The target was the HicB-like antitoxin of toxin-antitoxin system domain-containing protein from Candidatus Roizmanbacteria.

Target sequence: MLKRSEKVAQYDLTIKIEPQKDGGYLALCPEWSDCYAQGDTVDEAVLEITSVAQSLIDLYKEEGLEIPLKVKSKVNIANLFSIPIISTA

Starting minibinder: SERERRLRALRKLLRLVLRVIKAESAEERLELLEEVLEEMGKAKDSPDIRRAKEMVEEVIEAVEEGASEEEFQRKAHDLLHHLMGMEQAVEAQ

Modelled complex:
Amino acid sequence: MLKRSEKVAQYDLTIKIEPQKDGGYLALCPEWSDCYAQGDTVDEAVLEITSVAQSLIDLYKEEGLEIPLKVKSKVNIANLFSIPIISTA
Amino acid sequence: SERERRLRALRKLLRLVLRVIKAESAEERLELLEEVLEEMGKAKDSPDIRRAKEMVEEVIEAVEEGASEEEFQRKAHDLLHHLMGMEQAVEAQ
Repeated sequence: MLKRSEKVAQYDLTIKIEPQKDGGYLALCPEWSDCYAQGDTVDEAVLEITSVAQSLIDLYKEEGLEIPLKVKSKVNIANLFSIPIISTA
Repeated sequence: SERERRLRALRKLLRLVLRVIKAESAEERLELLEEVLEEMGKAKDSPDIRRAKEMVEEVIEAVEEGASEEEFQRKAHDLLHHLMGMEQAVEAQ
């Protein structure tokens, strides 16, 4: 008998980092236009888009919408990053 | 707690705005946007809330004027991200 427990899903967030004219960086997801963020450094932009992605995944799940990310844990390509986003909801 | 109540209210606004983004008709979008304004009206006045209300009005205007889907989506997403920023600020408190 299958257990009725909530499964933890891991998503690969493919991001692109673009330097901005006034300094700082834009992180965006080519597969998911809702998902973008800015930061003063590359590291900050990555942290911010990770937070945005988590919020969007939770919102999409609450609304029953399909998340346009691949569910995997493979390593990313240079200049495009995959960040594991874990959702318990 | 007060923090938890604010997060719940912001989450409700985020869900409503996402529904606006995904809706297929102007009529449905306008009905949902009215709910967004009503929910925002319960919030304490602040610069973030005033800006959010302005952004809602811009989205409403775009729908009423028959703006392109691209223009509508850009404005609706600007609103969504503004609200997410407010949520993140409350979480950091």

Every structure and every effect on binding described here was computed, not measured.

The first design, R6Q, performed on a par with the starting binder in silico. Neither arginine nor glutamine made a lasting contact with the target from this position in helix 1, which probably explained why the charge was dispensable. The starting binder remained the incumbent.

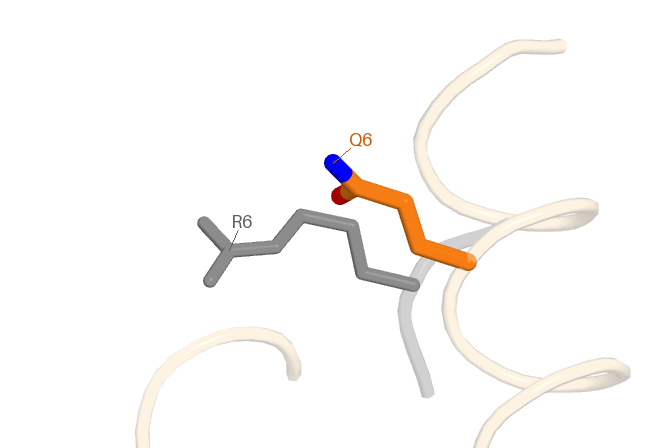
R6Q, with the old side chain in gray and the new in orange; target residues, blue in close-ups, are too distant to appear here. The close-ups each come from a single predicted structure, whose polar contacts are dashed; a bond that most other predictions lack is treated as absent in the text.

L18A underperformed the incumbent. In helix 1, Leu18 had nestled against the target's Leu59, Tyr60 and Leu65, whereas alanine reached only Leu59 and Glu63. The binder's Lys22 also lost its hydrogen bond to target Tyr60. A methyl group seemed too small to cover this hydrophobic patch.

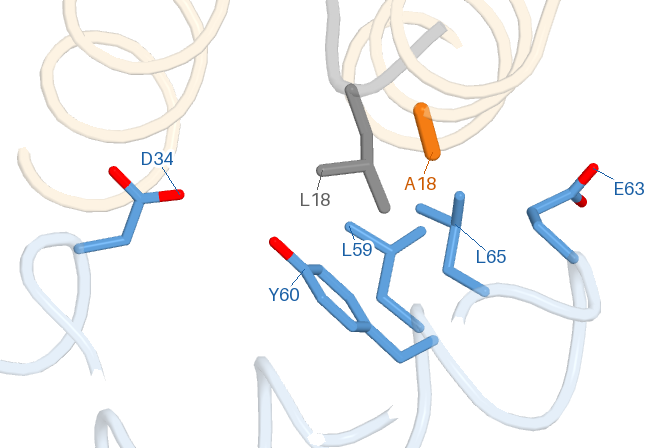
L18A beside target Asp34, Leu59, Tyr60, Glu63 and Leu65.

I21V outperformed the starting binder in silico and became the incumbent. Ile21, also in helix 1, had no persistent target contact, and the shorter valine just grazed target Asp34. The binder's Arg15 gained packing against target Glu63, but these small shifts did not clearly explain the improvement.

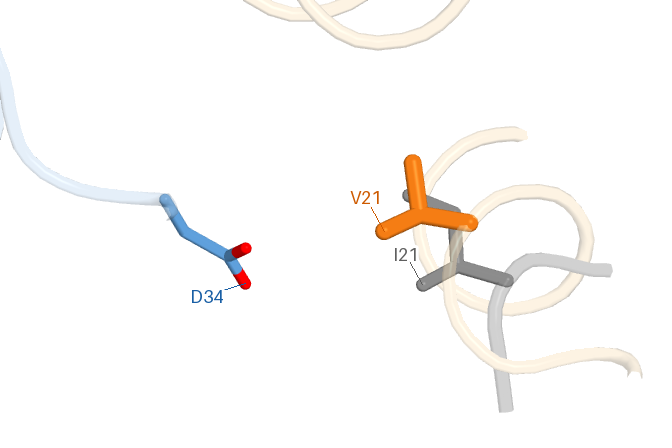
I21V near target Asp34.

Adding R11H produced a design that outperformed the incumbent and replaced it. From helix 1, Arg11 had hydrogen-bonded to the target's Ser55, leaned on Leu59 and formed a salt bridge with Glu62. Histidine kept the Leu59 contact and met Glu62 through both packing and a hydrogen bond. Its compact ring may have fitted there better than a long, flexible side chain.

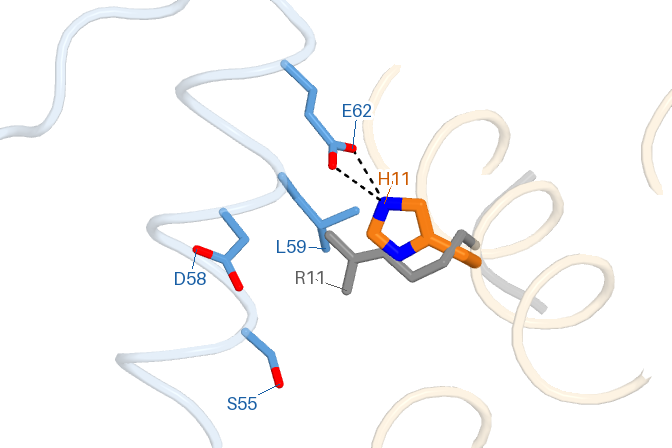
R11H with target Ser55, Asp58, Leu59 and Glu62.

E87D, in helix 4, underperformed and was dropped. Glu87 had only brushed target Ser55, and aspartate, with the same charge but one methylene fewer, made no stable contact. Reach may have mattered, though so faint a contact was a thin explanation.

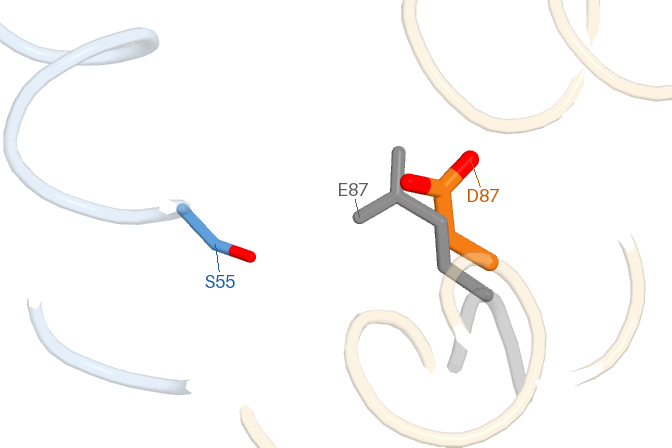
E87D near target Ser55.

With Q88L, the design came out level with the incumbent and was not adopted. Gln88 in helix 4 had hydrogen-bonded to target Ser51, and leucine rested against that serine instead, apparently an even trade of polar for nonpolar contact.

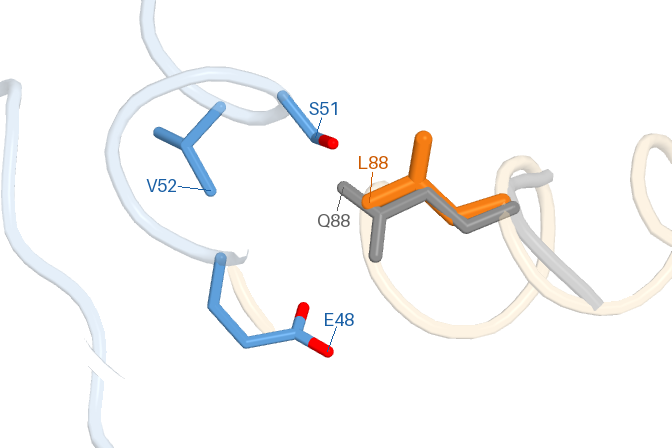
Q88L facing target Glu48, Ser51 and Val52.

K12E+M40L underperformed in silico. Neither position 12 in helix 1 nor position 40 in helix 2 engaged the target before or after, although the binder's Arg15 lost a hydrogen bond to the backbone of target Glu62. The charge reversal might have been unfavorable near an acidic surface, but its effect could not be separated from that of M40L.

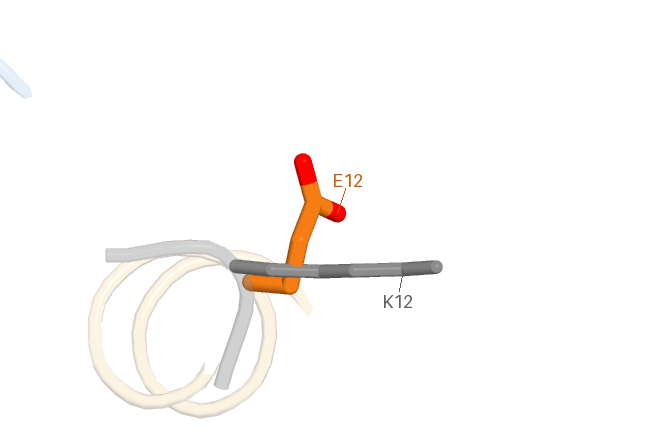
K12E, with no target residue near enough to be drawn.

L14F underperformed by a wide margin. Leu14 had lain against target Leu59 from the middle of helix 1, and the phenylalanine variant could not be placed reliably on the target. The ring was plausibly too bulky, but there were no trustworthy new contacts to show it.

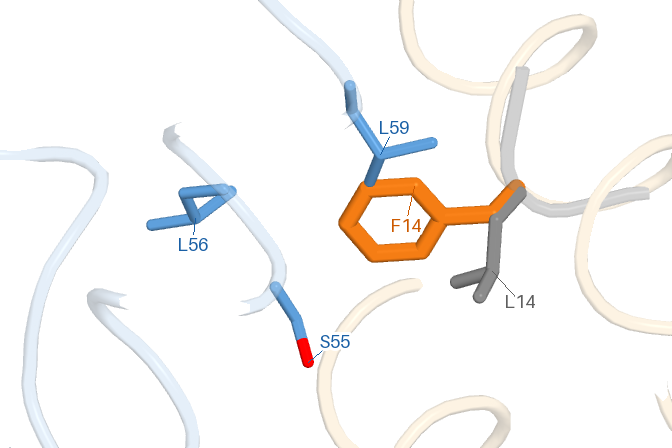
L14F, overlaid on the earlier design's pose, with target Ser55, Leu56 and Leu59.

M84I+Q88L roughly matched the incumbent, which stayed in place. In helix 4, Ile84 touched the target's Val52 and Leu56 just as methionine had, while Leu88 again exchanged the hydrogen bond to target Ser51 for packing. The nonpolar surface opposite position 84 appeared to accept either side chain.

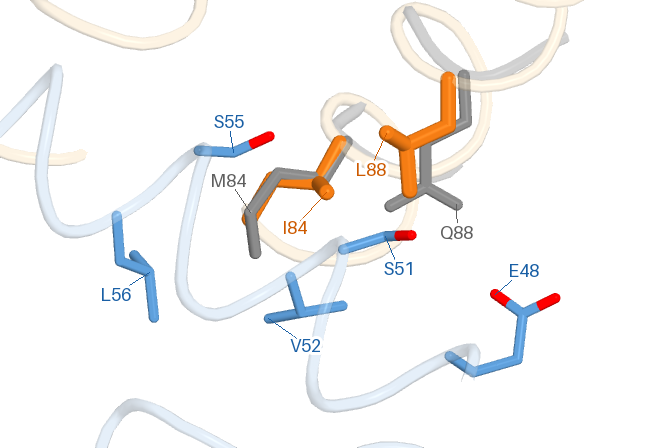
M84I+Q88L opposite target Glu48, Ser51, Val52, Ser55 and Leu56.

K22L+D78A heavily underperformed the incumbent. Lys22 in helix 1 had made a salt bridge with the target's Asp34 and a hydrogen bond with Tyr60, while lying along Tyr60 and Leu65. Leucine retained only the Leu65 contact, and the binder's Leu18 lost its own hold on that residue. Position 78 in helix 4 skimmed target Tyr36 either way. Losing the lysine's charged tip was the likelier cause, although neither substitution was tested alone.

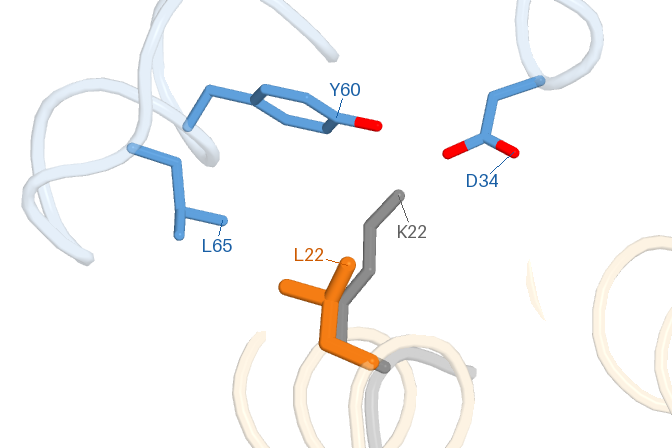
K22L with target Asp34, Tyr60 and Leu65.

M84L+Q88L outperformed the incumbent in silico, and both substitutions were carried forward. Leu84 kept methionine's contact with target Leu56 but gave up Val52, and Leu88 sat against target Ser51 in place of the hydrogen bond. Since Q88L had been neutral both alone and with M84I, the gain pointed to leucine at 84, at least alongside Leu88. Its shape may have suited the surface better, though the contacts alone did not reveal why.

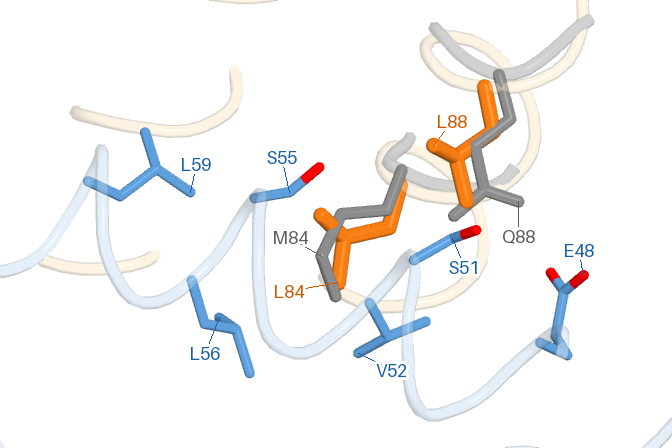
M84L+Q88L with target Glu48, Ser51, Val52, Ser55, Leu56 and Leu59.

Against this new incumbent, H81Y underperformed severely. His81 in helix 4 had hydrogen-bonded to the backbone of target Asp34 and packed against Tyr36. Tyrosine bonded to the backbones of both and touched the target's Asp34, Tyr36 and Val52, while the binder's His77 lost contact with Tyr36. The added contacts brought no benefit, perhaps because the larger ring disturbed the fit around it.

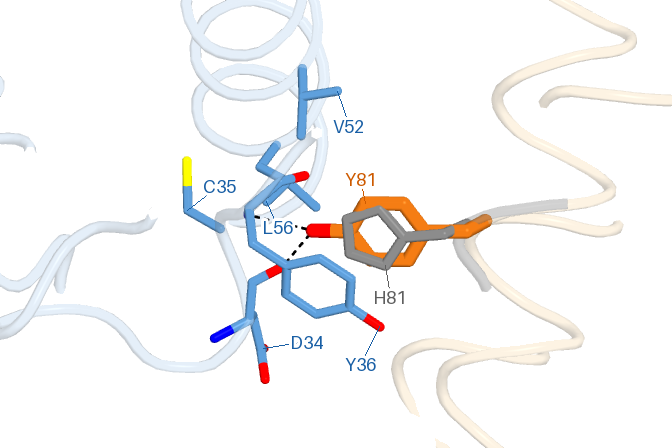
H81Y among target Asp34, Cys35, Tyr36, Val52 and Leu56.

L18Q greatly underperformed as well. Where leucine had covered the target's Leu59, Tyr60 and Leu65, glutamine left the binder without a dependable modelled position. Together with L18A, this suggested that the patch needed both bulk and nonpolar character.

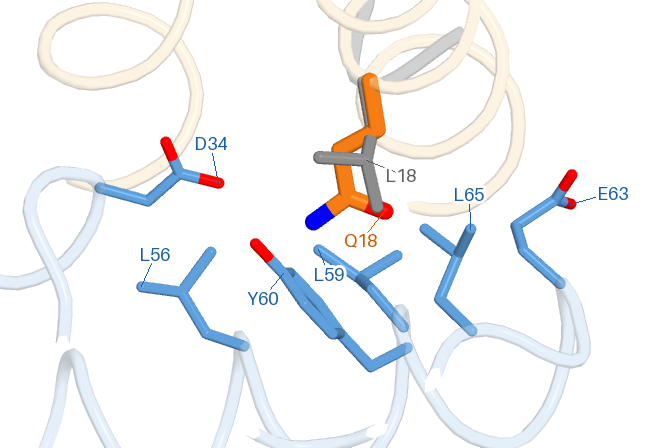
L18Q, superimposed on the earlier design's pose, with target Asp34, Leu56, Leu59, Tyr60, Glu63 and Leu65.

The H81M design fell far short of the incumbent in silico. Methionine preserved the packing against target Tyr36 but lost the hydrogen bond to the Asp34 backbone. Tyrosine had kept that bond and also fared badly, so the site probably favored histidine's combination of small ring and polarity.

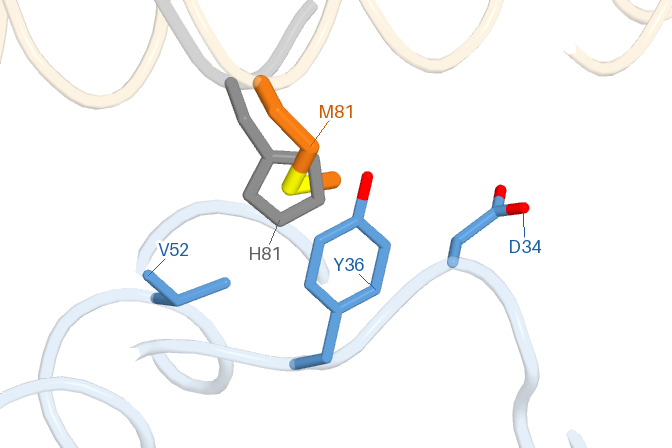
H81M beside target Asp34, Tyr36 and Val52.

L14F, now made on the incumbent carrying Leu84 and Leu88, again underperformed sharply. This time the ring was modelled against the target's Ser55, Leu56 and Leu59, where leucine had met only Leu59. The binder's His11 lost its contact with target Leu59, and its Leu84 shifted from target Leu56 to Val52, consistent with phenylalanine crowding its neighbors.

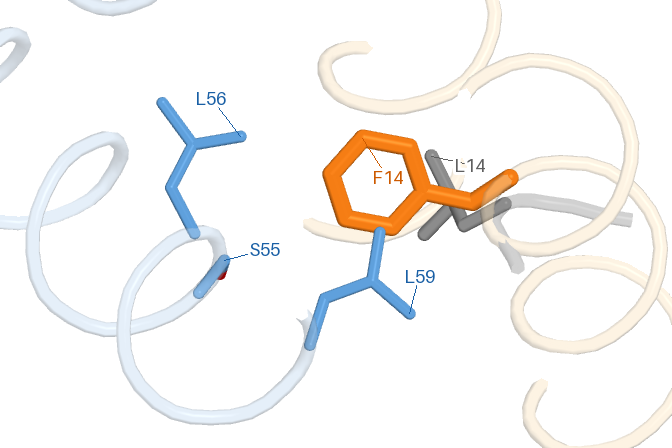
L14F against target Ser55, Leu56 and Leu59.

H77T underperformed the incumbent. From helix 4, His77 had hydrogen-bonded to target Asp34 and rested on both Asp34 and Tyr36. Threonine held on to Tyr36 alone, its hydroxyl presumably sitting too close to the helix to reach the aspartate.

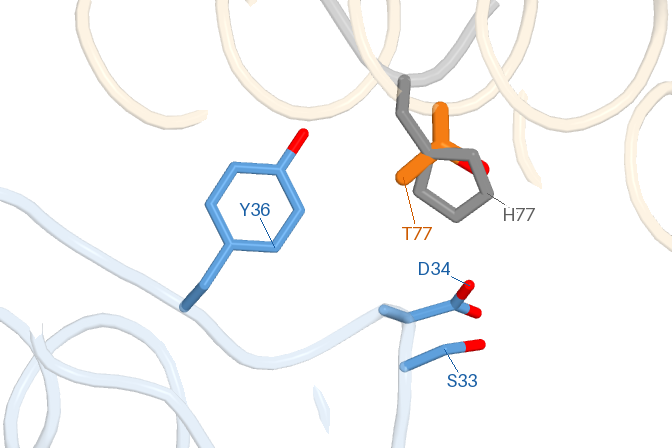
H77T with target Ser33, Asp34 and Tyr36.

R19N+H81Y underperformed in silico by a large margin. Arg19 in helix 1 had packed against target Glu63 and formed a salt bridge with it, and His81 had engaged target Asp34 and Tyr36, but the variant yielded no credible arrangement of the complex. H81Y had already been very damaging alone, so the cost of R19N remained unknown.

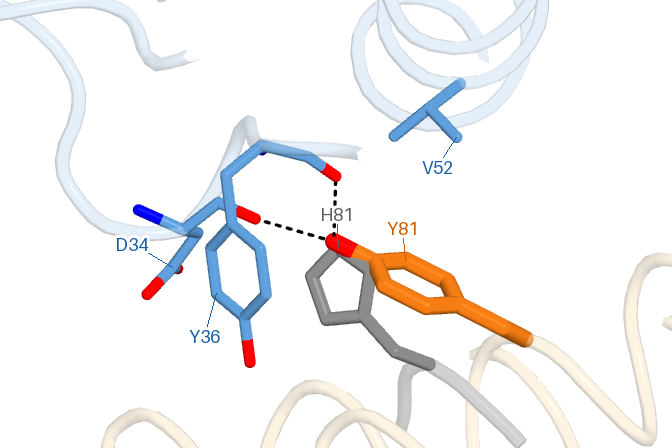
H81Y near target Asp34, Tyr36 and Val52.

The best design overall carried R11H+I21V+M84L+Q88L. It far outperformed the starting binder in silico, and its interface was predicted with confidence.

Final sequence: SERERRLRALHKLLRLVLRVVKAESAEERLELLEEVLEEMGKAKDSPDIRRAKEMVEEVIEAVEEGASEEEFQRKAHDLLHHLLGMELAVEAQ

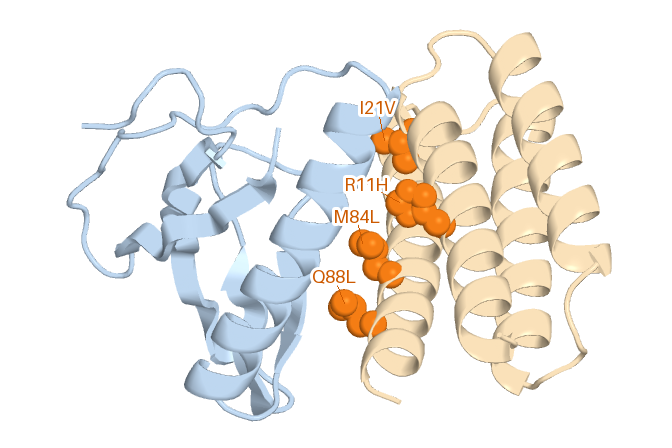
The final complex, with the target in pale blue, the binder in pale orange and the side chains changed from the start as orange spheres.

The predictions favored a binder that met this target with helices 1 and 4. Helix 1 did best with leucines at 14 and 18 against target Leu59, with Leu18 also covering Tyr60 and Leu65. Polar side chains surrounded them: His11 bonded to target Glu62, Arg15 paired with target Glu62 and Glu63, Arg19 with Glu63, and Lys22 reached target Asp34 and Tyr60. The case for those arginines and the lysine rested largely on contacts, as none was changed alone. At the margin, valine was preferred to isoleucine at 21.

On helix 4, the predictions favored histidines at 77 and 81 facing target Asp34 and Tyr36, leucine at 84 against target Leu56, and glutamate over aspartate at 87, while position 88 tolerated glutamine or leucine. They argued against a small or polar residue at 18, phenylalanine at 14, threonine at 77, tyrosine or methionine at 81, and the pairs K12E+M40L and K22L+D78A. At both 14 and 81, a larger ring touched more of the target yet gave much poorer predicted binding, so fit appeared to matter more than the extent of contact.